# Substitutions in a nanobody against a YolD-like protein

The target is a YolD-like family protein from Terribacillus saccharophilus.

Target sequence: MNERGSIKWTSLMLPEHIQELKRLRQRQYDVNQPVLSEDQQEEIQRKVREAYESQAPVTVEYYENKRMHSVSGTIDKVNLTMRRVEISSRTGLDYITFNKISNIMFK

Starting nanobody, numbered sequentially along the chain: QVQLVESGGGLVQAGGSLRLSCAASGIIFSNYIMAWYRQDPGKQRALVARINIKDYIYYDDSVKGRFTISRDNAKNTVHLQMNSLKPEDTAVYYCNARKAGTDLEYWGQGTQVTVSS

Structure prediction before any mutation:
């Protein structure tokens, strides 16, 4: 026995098929960027200004690369030219574009 | 009235070390985010390292592991210890102070660092 019709399961999995299955599995976790109301956007702007001026620790939730992320730290700079905030923490510096921020919470 | 005065630059061979210092006056130093920038001729100043008022530190990837920023609020100084220097590190290094939570910012005069191969 070992006719051409008896194929091991693993021999049917070509490398490019394995890579495609990985891509499909990762895509099932993709999310769309949340759409914020005008009121939510204004509240975020107010909290960014307050956190920046007070140097209070915050947690910022943001959208990047089809995923939601969060970072906790202090806002070192509000860069109006680059339209982003710069957040420092014990792990480093994160740059978050204004329009990617979905929520900001004081600790 | 506000002054930032850099020192410690100079000529050093590749693999060597330098320690930059920046003495600040005319500010309440502990309220300022301190940084070192460097500038090649004809280019914009690039952030090298930053230390904020909570001592959170950032390093550019090109210097991480080789450079160490520190501040001494009692002496109103910030330092940049530069180890394992490379010719690519050759630049004018500037001290920068920005009052936390504001856009109020001051620059030093710069100090030349030259790393020869």
């Amino acid at each position: 026995m070992n006719e051409r019709g008896s194929i091991k399961w693993t021999s049917l999995m070509l490398p490019e098929h394995i890579q495609e299955l990985k891509r499909l599995r990762q895509r099932q976790y993709d999310v769309n960027q949340p759409v914020l109301s005008e009121d939510q956007q204004e509240e975020i702007q107010r909290k960014v200004r307050e956190a920046y001026e007070s140097q209070a620790p915050v947690t910022v939730e943001y959208y990047e690369n089809k995923r939601m992320h969060s970072v906790s730290g202090t806002i070192d700079k509000v860069n109006l030219t680059m339209r982003r905030v710069e957040i420092s923490s014990r792990t480093g510096l994160d740059y978050i574009t204004f329009n990617k921020i979905s929520n900001i919470m004081f600790k | 009235q506000v002054q930032l005065v850099e020192s410690g630059g100079g000529l050093v061979q590749a693999g060597g070390s330098l320690r930059l210092s920046c003495a600040a006056s005319g500010i309440i130093f502990s309220n300022y985010i301190m940084a070192w920038y460097r500038q090649d001729p004809g280019k914009q100043r690039a952030l090298v390292a930053r230390i904020n008022i909570k001592d959170y530190i950032y390093y550019d990837d090109s210097v991480k592991g080789r450079f160490t920023i520190s501040r001494d609020n009692a002496k109103n100084t910030v330092h940049l210890q530069m180890n394992s220097l490379k010719p690519e590190d050759t630049a004018v290094y500037y001290c920068n102070a920005r009052k936390a939570g504001t856009d109020l910012e001051y620059w030093g005069q710069g100090t030349q660092v030259t790393v020869s191969s």

All structures and binding changes here come from computation, not experiment.

Variant 1. In the binder, p.Tyr56Pro/p.Arg98Gly/p.Thr102Asn gives a large predicted loss. Originally, CDR2's Tyr56 rests against target Ser88, Ser89 and Arg90. In CDR3, Arg98 hydrogen-bonds to the backbone of target Asp76 and leans on Lys77, while Thr102 uses its backbone to bond with target Tyr52. The variant has no reliable modelled position, and the three effects cannot be separated.

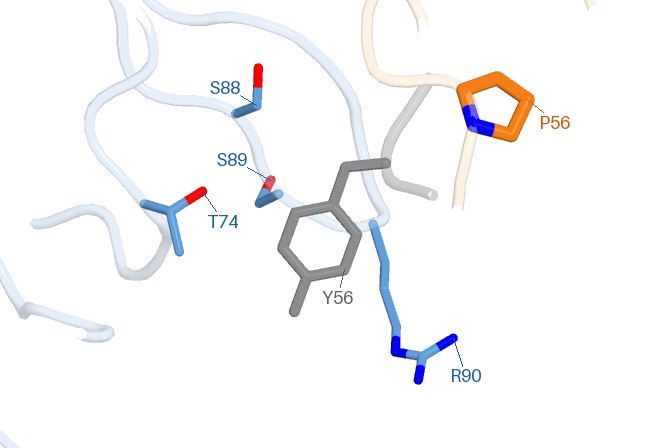
The p.Tyr56Pro substitution overlaid on the earlier pose, with the old side chain gray, the new one orange, and target Thr74, Ser88, Ser89 and Arg90 blue. Dashes in these pictures mark polar contacts in a single prediction; the description keeps to bonds found in a majority of the models.

Variant 2. A large predicted loss also follows p.Tyr56Ile alone. With isoleucine replacing the ring that lay against target Ser88, Ser89 and Arg90, the binder cannot be placed with confidence. A broad, flat side chain probably suits this polar stretch better than a short, branched one.

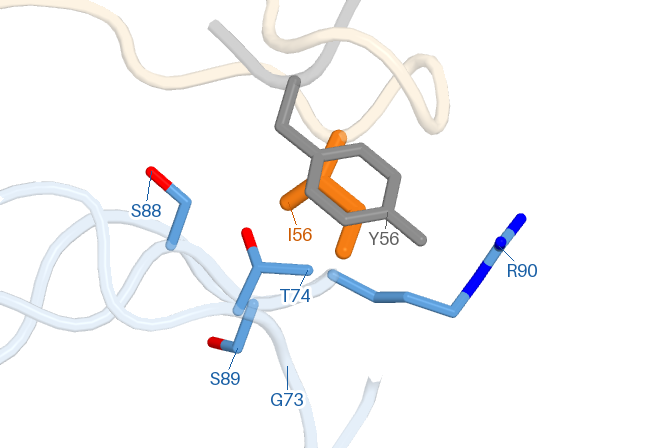
Binder p.Tyr56Ile with target Ser88, Ser89 and Arg90.

Variant 3. The CDR3 pair p.Thr102Val/p.Leu104Val brings a predicted gain and becomes the working design. Valine, similar in shape to threonine, keeps position 102's backbone hydrogen bond to target Tyr52. Position 104 has no consistent target contact before or after, and binder Arg50 stops resting on target Leu93. These contacts do not explain the gain.

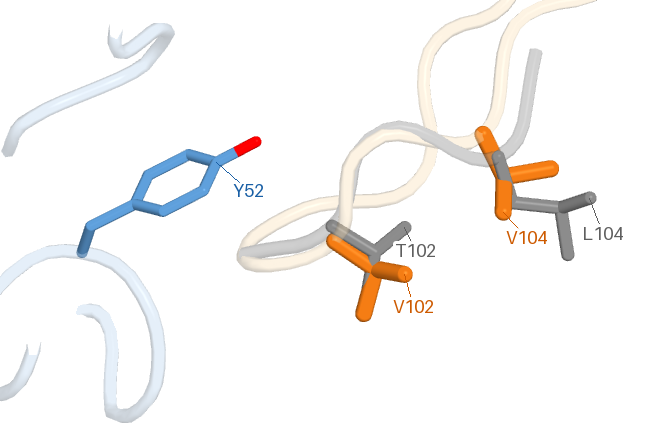
Binder p.Thr102Val/p.Leu104Val with target Tyr52.

Variant 4. In CDR2, p.Asn52Arg causes a large predicted loss. The binder's asparagine sits against target Asp76 and hydrogen-bonds to both it and Thr74. Arginine could in principle pair with the aspartate, but no dependable complex emerges, suggesting that it is too long for this spot.

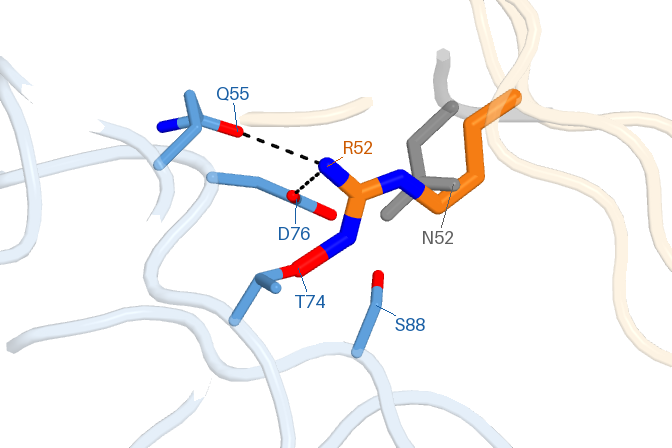
Binder p.Asn52Arg with target Gln55, Thr74, Asp76 and Ser88.

Variant 5. With p.Tyr58Gly comes a predicted gain, and the substitution is carried forward. Removing this CDR2 ring gives up most of its contact with target Leu93, but contacts appear elsewhere. Binder Arg50 settles against target Asp76, binder Lys54 hydrogen-bonds to the backbone of target Gln55, and binder Asp103 forms a salt bridge with target Arg49. Less bulk may let the loops seat more closely.

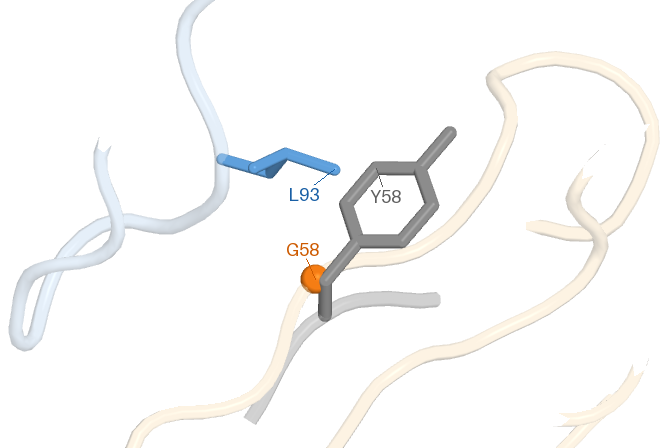
Binder p.Tyr58Gly with target Leu93.

Variant 6. The combination p.Asn52Thr/p.Ile57Val/p.Asp103Trp produces a large predicted loss. Binder Ile57 only grazes the target, but Asn52 is a hydrogen-bonding residue, and Asp103 engages target Arg49 and Tyr52. The new binding geometry is uncertain. Threonine's shorter reach and tryptophan's uncharged bulk are both plausible causes.

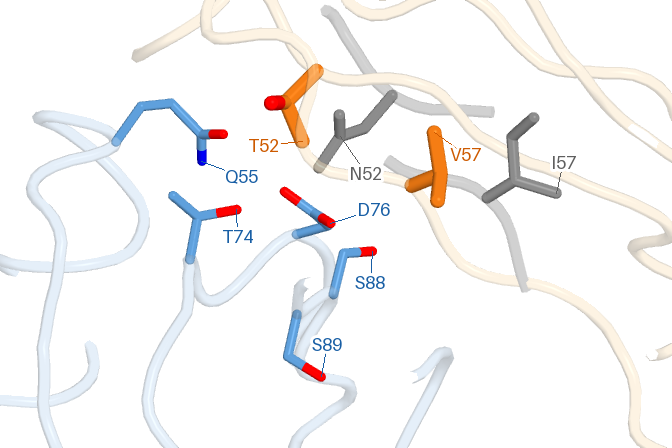
Binder p.Asn52Thr/p.Ile57Val with target Thr74, Asp76, Ser88 and Ser89.

Variant 7. For p.Ile57Thr/p.Ala100Pro, the result is a large predicted loss. Binder position 57 stays peripheral, while proline keeps alanine's contact with target Gln55 and adds Tyr52. However, binder Val102 and Asp103 lose their hydrogen bonds to that tyrosine, and the salt bridge to target Arg49 breaks. Proline may constrain CDR3 unfavorably, although its effect is not isolated.

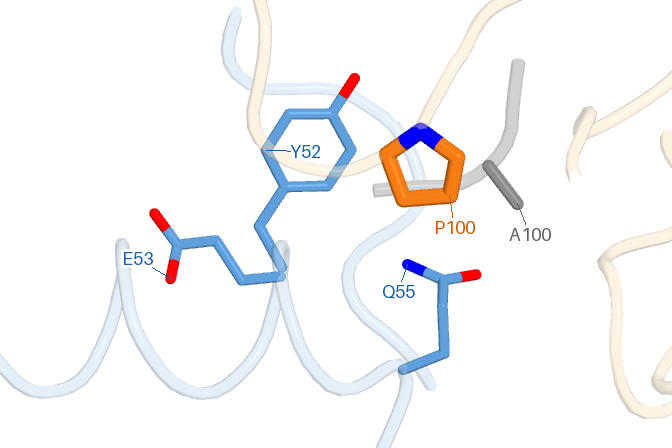
Binder p.Ala100Pro with target Tyr52, Glu53 and Gln55.

Variant 8. Introducing p.Tyr56His/p.Ala100Leu leads to a large predicted loss, with no trustworthy placement of the binder. Histidine offers a smaller ring to target Ser88 through Arg90, and leucine adds bulk where alanine met target Gln55. Either size mismatch could be responsible.

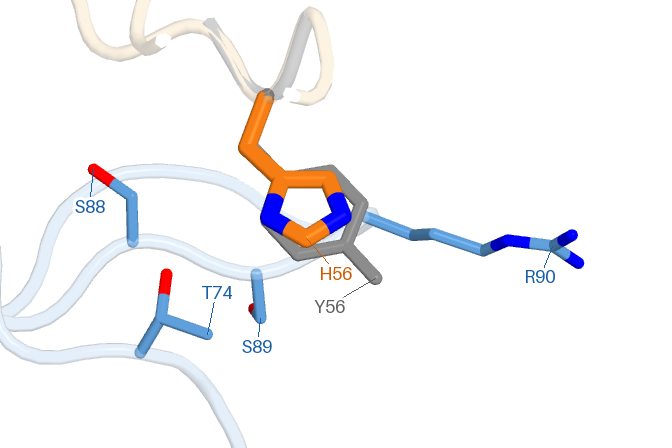
Binder p.Tyr56His overlaid on the earlier pose, with target Ser88, Ser89 and Arg90.

Variant 9. On its own, p.Asn52His yields a large predicted loss. Histidine can form hydrogen bonds, yet the model finds no convincing arrangement for this binder. As with arginine, the likely lesson is that the site at target Thr74 and Asp76 suits the particular size and geometry of asparagine's amide.

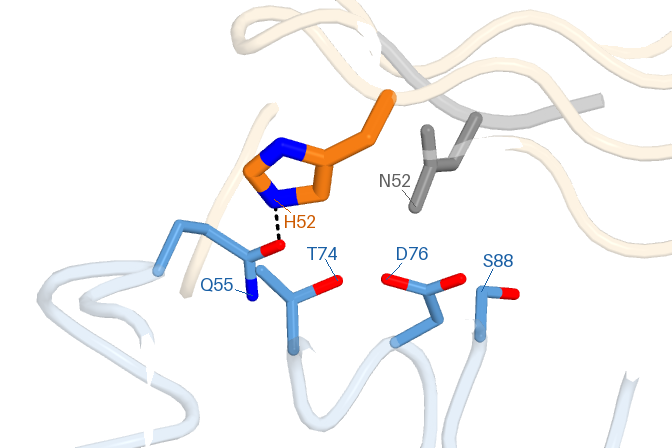
Binder p.Asn52His with target Gln55, Thr74, Asp76 and Ser88.

Variant 10. The CDR2 substitution p.Lys54His registers a predicted loss. Histidine still lies against target Thr74 but lacks lysine's hydrogen bond to the backbone of target Gln55, perhaps because it cannot reach. Binder Asp103 also loses its salt bridge to target Arg49, so the cost may be spread over two loops.

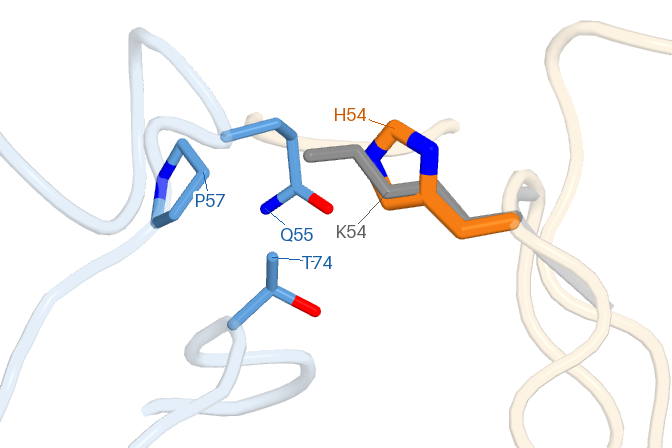
Binder p.Lys54His with target Gln55, Pro57 and Thr74.

Variant 11. Changing CDR3 by p.Gly101Asp/p.Val102Met brings a large predicted loss. Glycine brushed target Tyr52, Glu53 and Gln55, whereas aspartate brushes only Glu53, which may repel it. Methionine loses position 102's backbone bond to target Tyr52, and binder Asp103 lets go of both its partners. Binder Arg98 and Ala100 now meet that tyrosine, apparently without compensating.

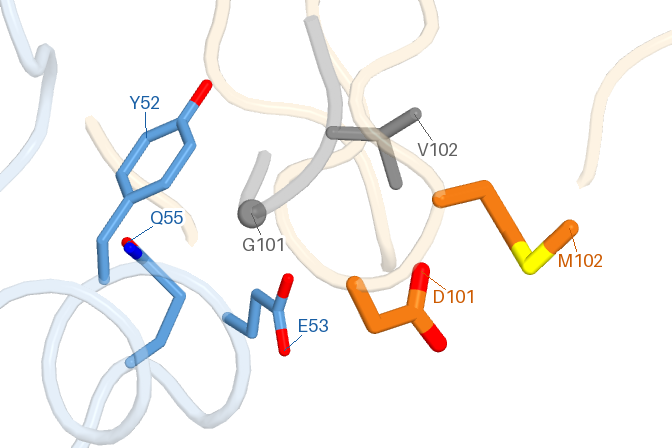
Binder p.Gly101Asp/p.Val102Met with target Tyr52, Glu53 and Gln55.

Variant 12. The isomer swap p.Ile53Leu in CDR2 results in a predicted loss. A faint contact with target Gln55 disappears. Binder Arg98 gains a hydrogen bond to target Tyr52, but binder Asp103 loses its links to target Arg49 and Tyr52. Moving a side-chain branch may be enough to shift how CDR3 meets the target.

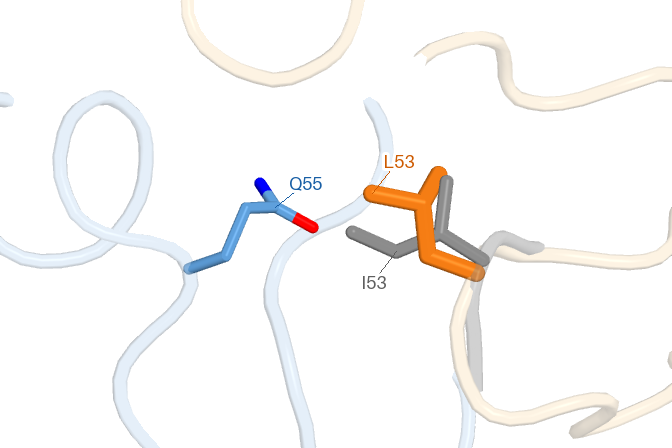
Binder p.Ile53Leu with target Gln55.

Variant 13. Together, p.Asp55Gly/p.Ile57Met/p.Val102Thr deliver a predicted gain and form the new working design. In CDR2, position 55 still has no lasting contact, and Met57 only skims target Ser89 and Gly92. The restored Thr102 keeps the backbone bond to target Tyr52. Binder Asn52 loses its bond to target Thr74, and binder Lys54 releases target Gln55 and Thr74. The contacts leave this gain unexplained, and no single substitution can take the credit.

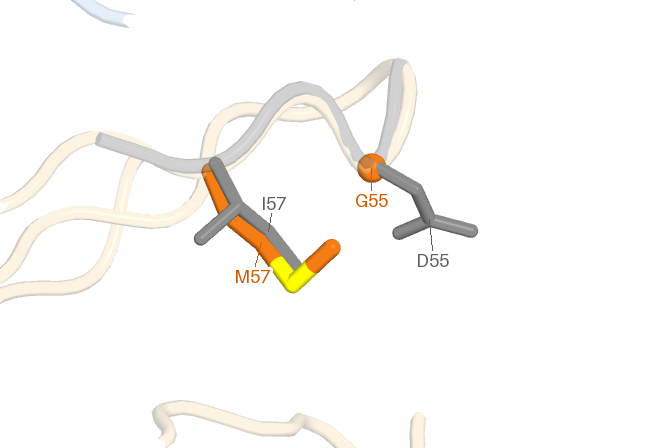
Binder p.Asp55Gly/p.Ile57Met, with no target residue near enough to draw.

Variant 14. In CDR1, p.Ile33His incurs a large predicted loss. Histidine keeps isoleucine's contact with target Asp76 and even adds a hydrogen bond to target Gln55, while binder Arg50 shifts its packing from target Asp76 to Leu93. Partly burying a polar ring may cost more than the new bond returns.

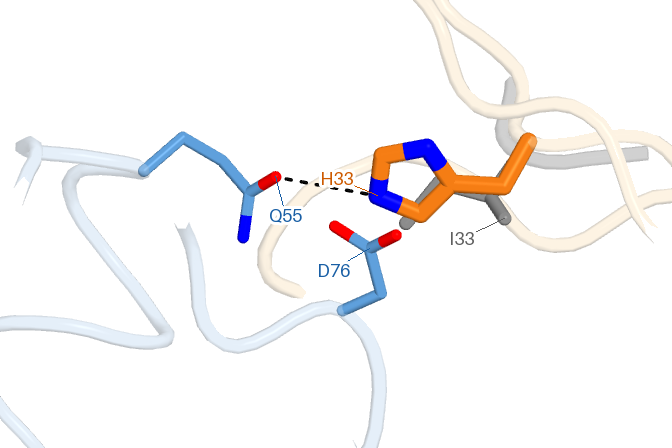
Binder p.Ile33His with target Gln55 and Asp76.

Variant 15. Two CDR3 leucines, p.Arg98Leu/p.Gly101Leu, give a large predicted loss. In the working design, Arg98 lies against target Lys77 despite their shared positive charge. Leucine removes that repulsion, yet the variant has no well-defined binding mode. Arginine's long chain may be useful, or leucine at 101 may crowd target Tyr52, Glu53 and Gln55.

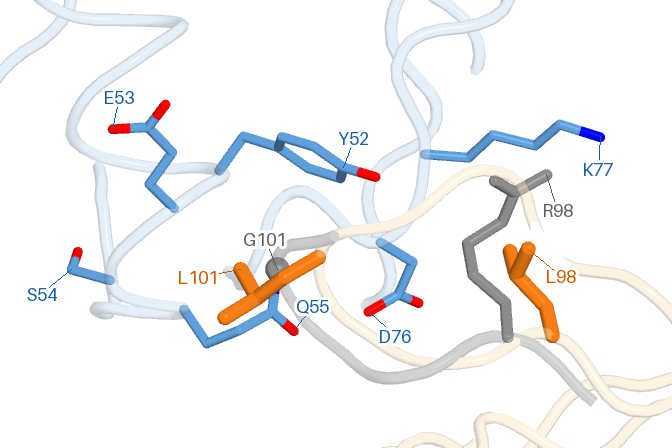
Binder p.Arg98Leu/p.Gly101Leu with target Tyr52, Glu53, Gln55, Asp76 and Lys77.

Variant 16. After p.Tyr56Val/p.Ala100Met, the predicted loss is large and the complex cannot be modelled reliably. Valine probably covers target Ser88 through Arg90 poorly, echoing the isoleucine result. Methionine may also be too long for alanine's place against target Gln55.

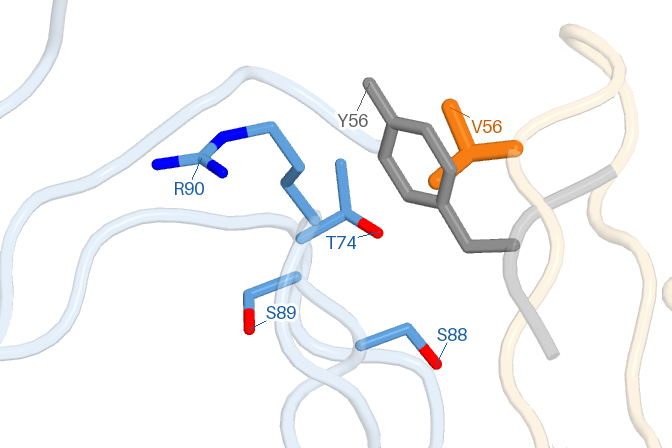
Binder p.Tyr56Val with target Ser88, Ser89 and Arg90.

Variant 17. The pair p.Arg50Lys/p.Gly101Val shows a large predicted loss. In CDR2, lysine keeps arginine's salt bridge to target Glu86 and adds one to Asp76. Valine presses on target Glu53, which glycine only grazed, and makes a backbone bond to target Tyr52. That tyrosine gains a bond from binder Asp103 but loses the one from Thr102. These mostly favorable-looking contacts do not account for the loss.

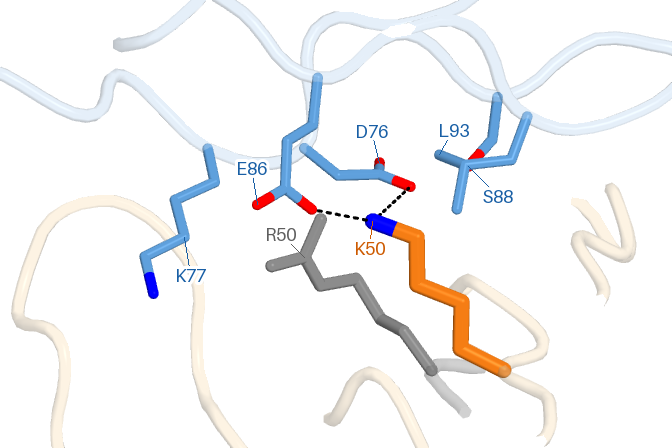
Binder p.Arg50Lys with target Asp76, Lys77, Glu86 and Leu93.

Variant 18. Combining p.Arg50Gln/p.Tyr56Leu/p.Arg98Glu causes a large predicted loss and leaves the binder's placement uncertain. Glutamine cannot form a salt bridge with target Glu86, and leucine removes the ring beside target Ser88 through Arg90. Glutamate might attract target Lys77, but it could equally be repelled by the neighboring Asp76.

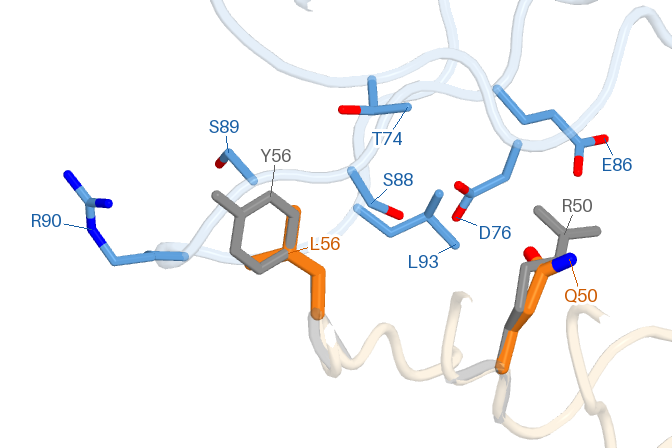
Binder p.Arg50Gln/p.Tyr56Leu overlaid on the earlier pose, with target Asp76, Glu86, Ser88 and Arg90.

Variant 19. With p.Asn31Ser, predicted binding is essentially unchanged, and the working design keeps asparagine. Neither side chain at this CDR1 position holds a contact with the target, which probably explains the indifference.

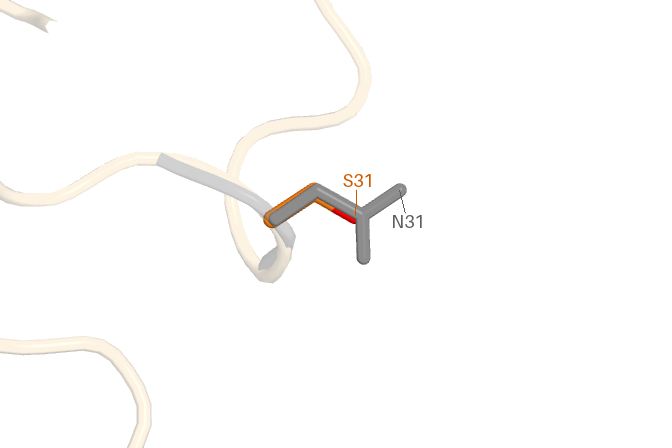
Binder p.Asn31Ser, with no target residue near enough to draw.

The best design is variant 13, a large predicted gain over the start, with a confidently modelled interface. Its net substitutions are p.Asp55Gly/p.Ile57Met/p.Tyr58Gly/p.Leu104Val.

Final sequence: QVQLVESGGGLVQAGGSLRLSCAASGIIFSNYIMAWYRQDPGKQRALVARINIKGYMGYDDSVKGRFTISRDNAKNTVHLQMNSLKPEDTAVYYCNARKAGTDVEYWGQGTQVTVSS

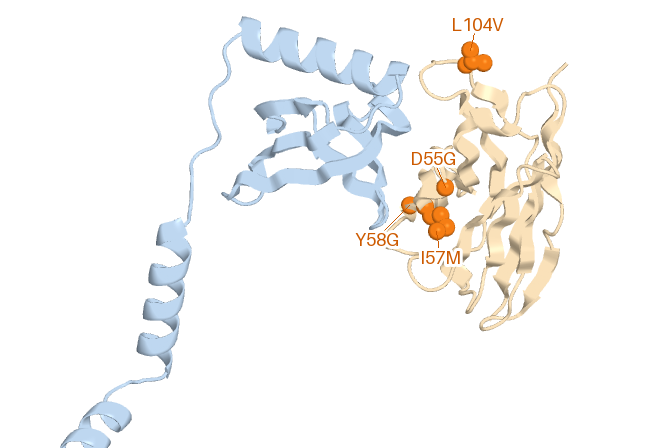
The final complex, with the target pale blue, the binder pale orange and side chains that differ from the start as orange spheres.

Against this target, the predictions favor a binder that surrounds target Asp76 with a nonpolar Ile33, a compact amide at Asn52 and a positive Arg50, which also pairs with target Glu86. They favor tyrosine at binder position 56, lying across target Ser88 through Arg90. Single substitutions support the preferences at 33, 52 and 56, as well as keeping Ile53 and Lys54. The case for Arg50 rests on combined changes.

In CDR3, where the evidence also comes from combinations, the favored pattern is a long Arg98 against target Lys77, small residues at 100 and 101, threonine or valine at 102 with a backbone bond to target Tyr52, and an acidic Asp103 facing target Arg49. Glycine is preferred over tyrosine at binder position 58. The predictions argue against replacing the binder's Asn52 or Tyr56, enlarging its residues 100 and 101, or making changes elsewhere that break the Asp103 salt bridge.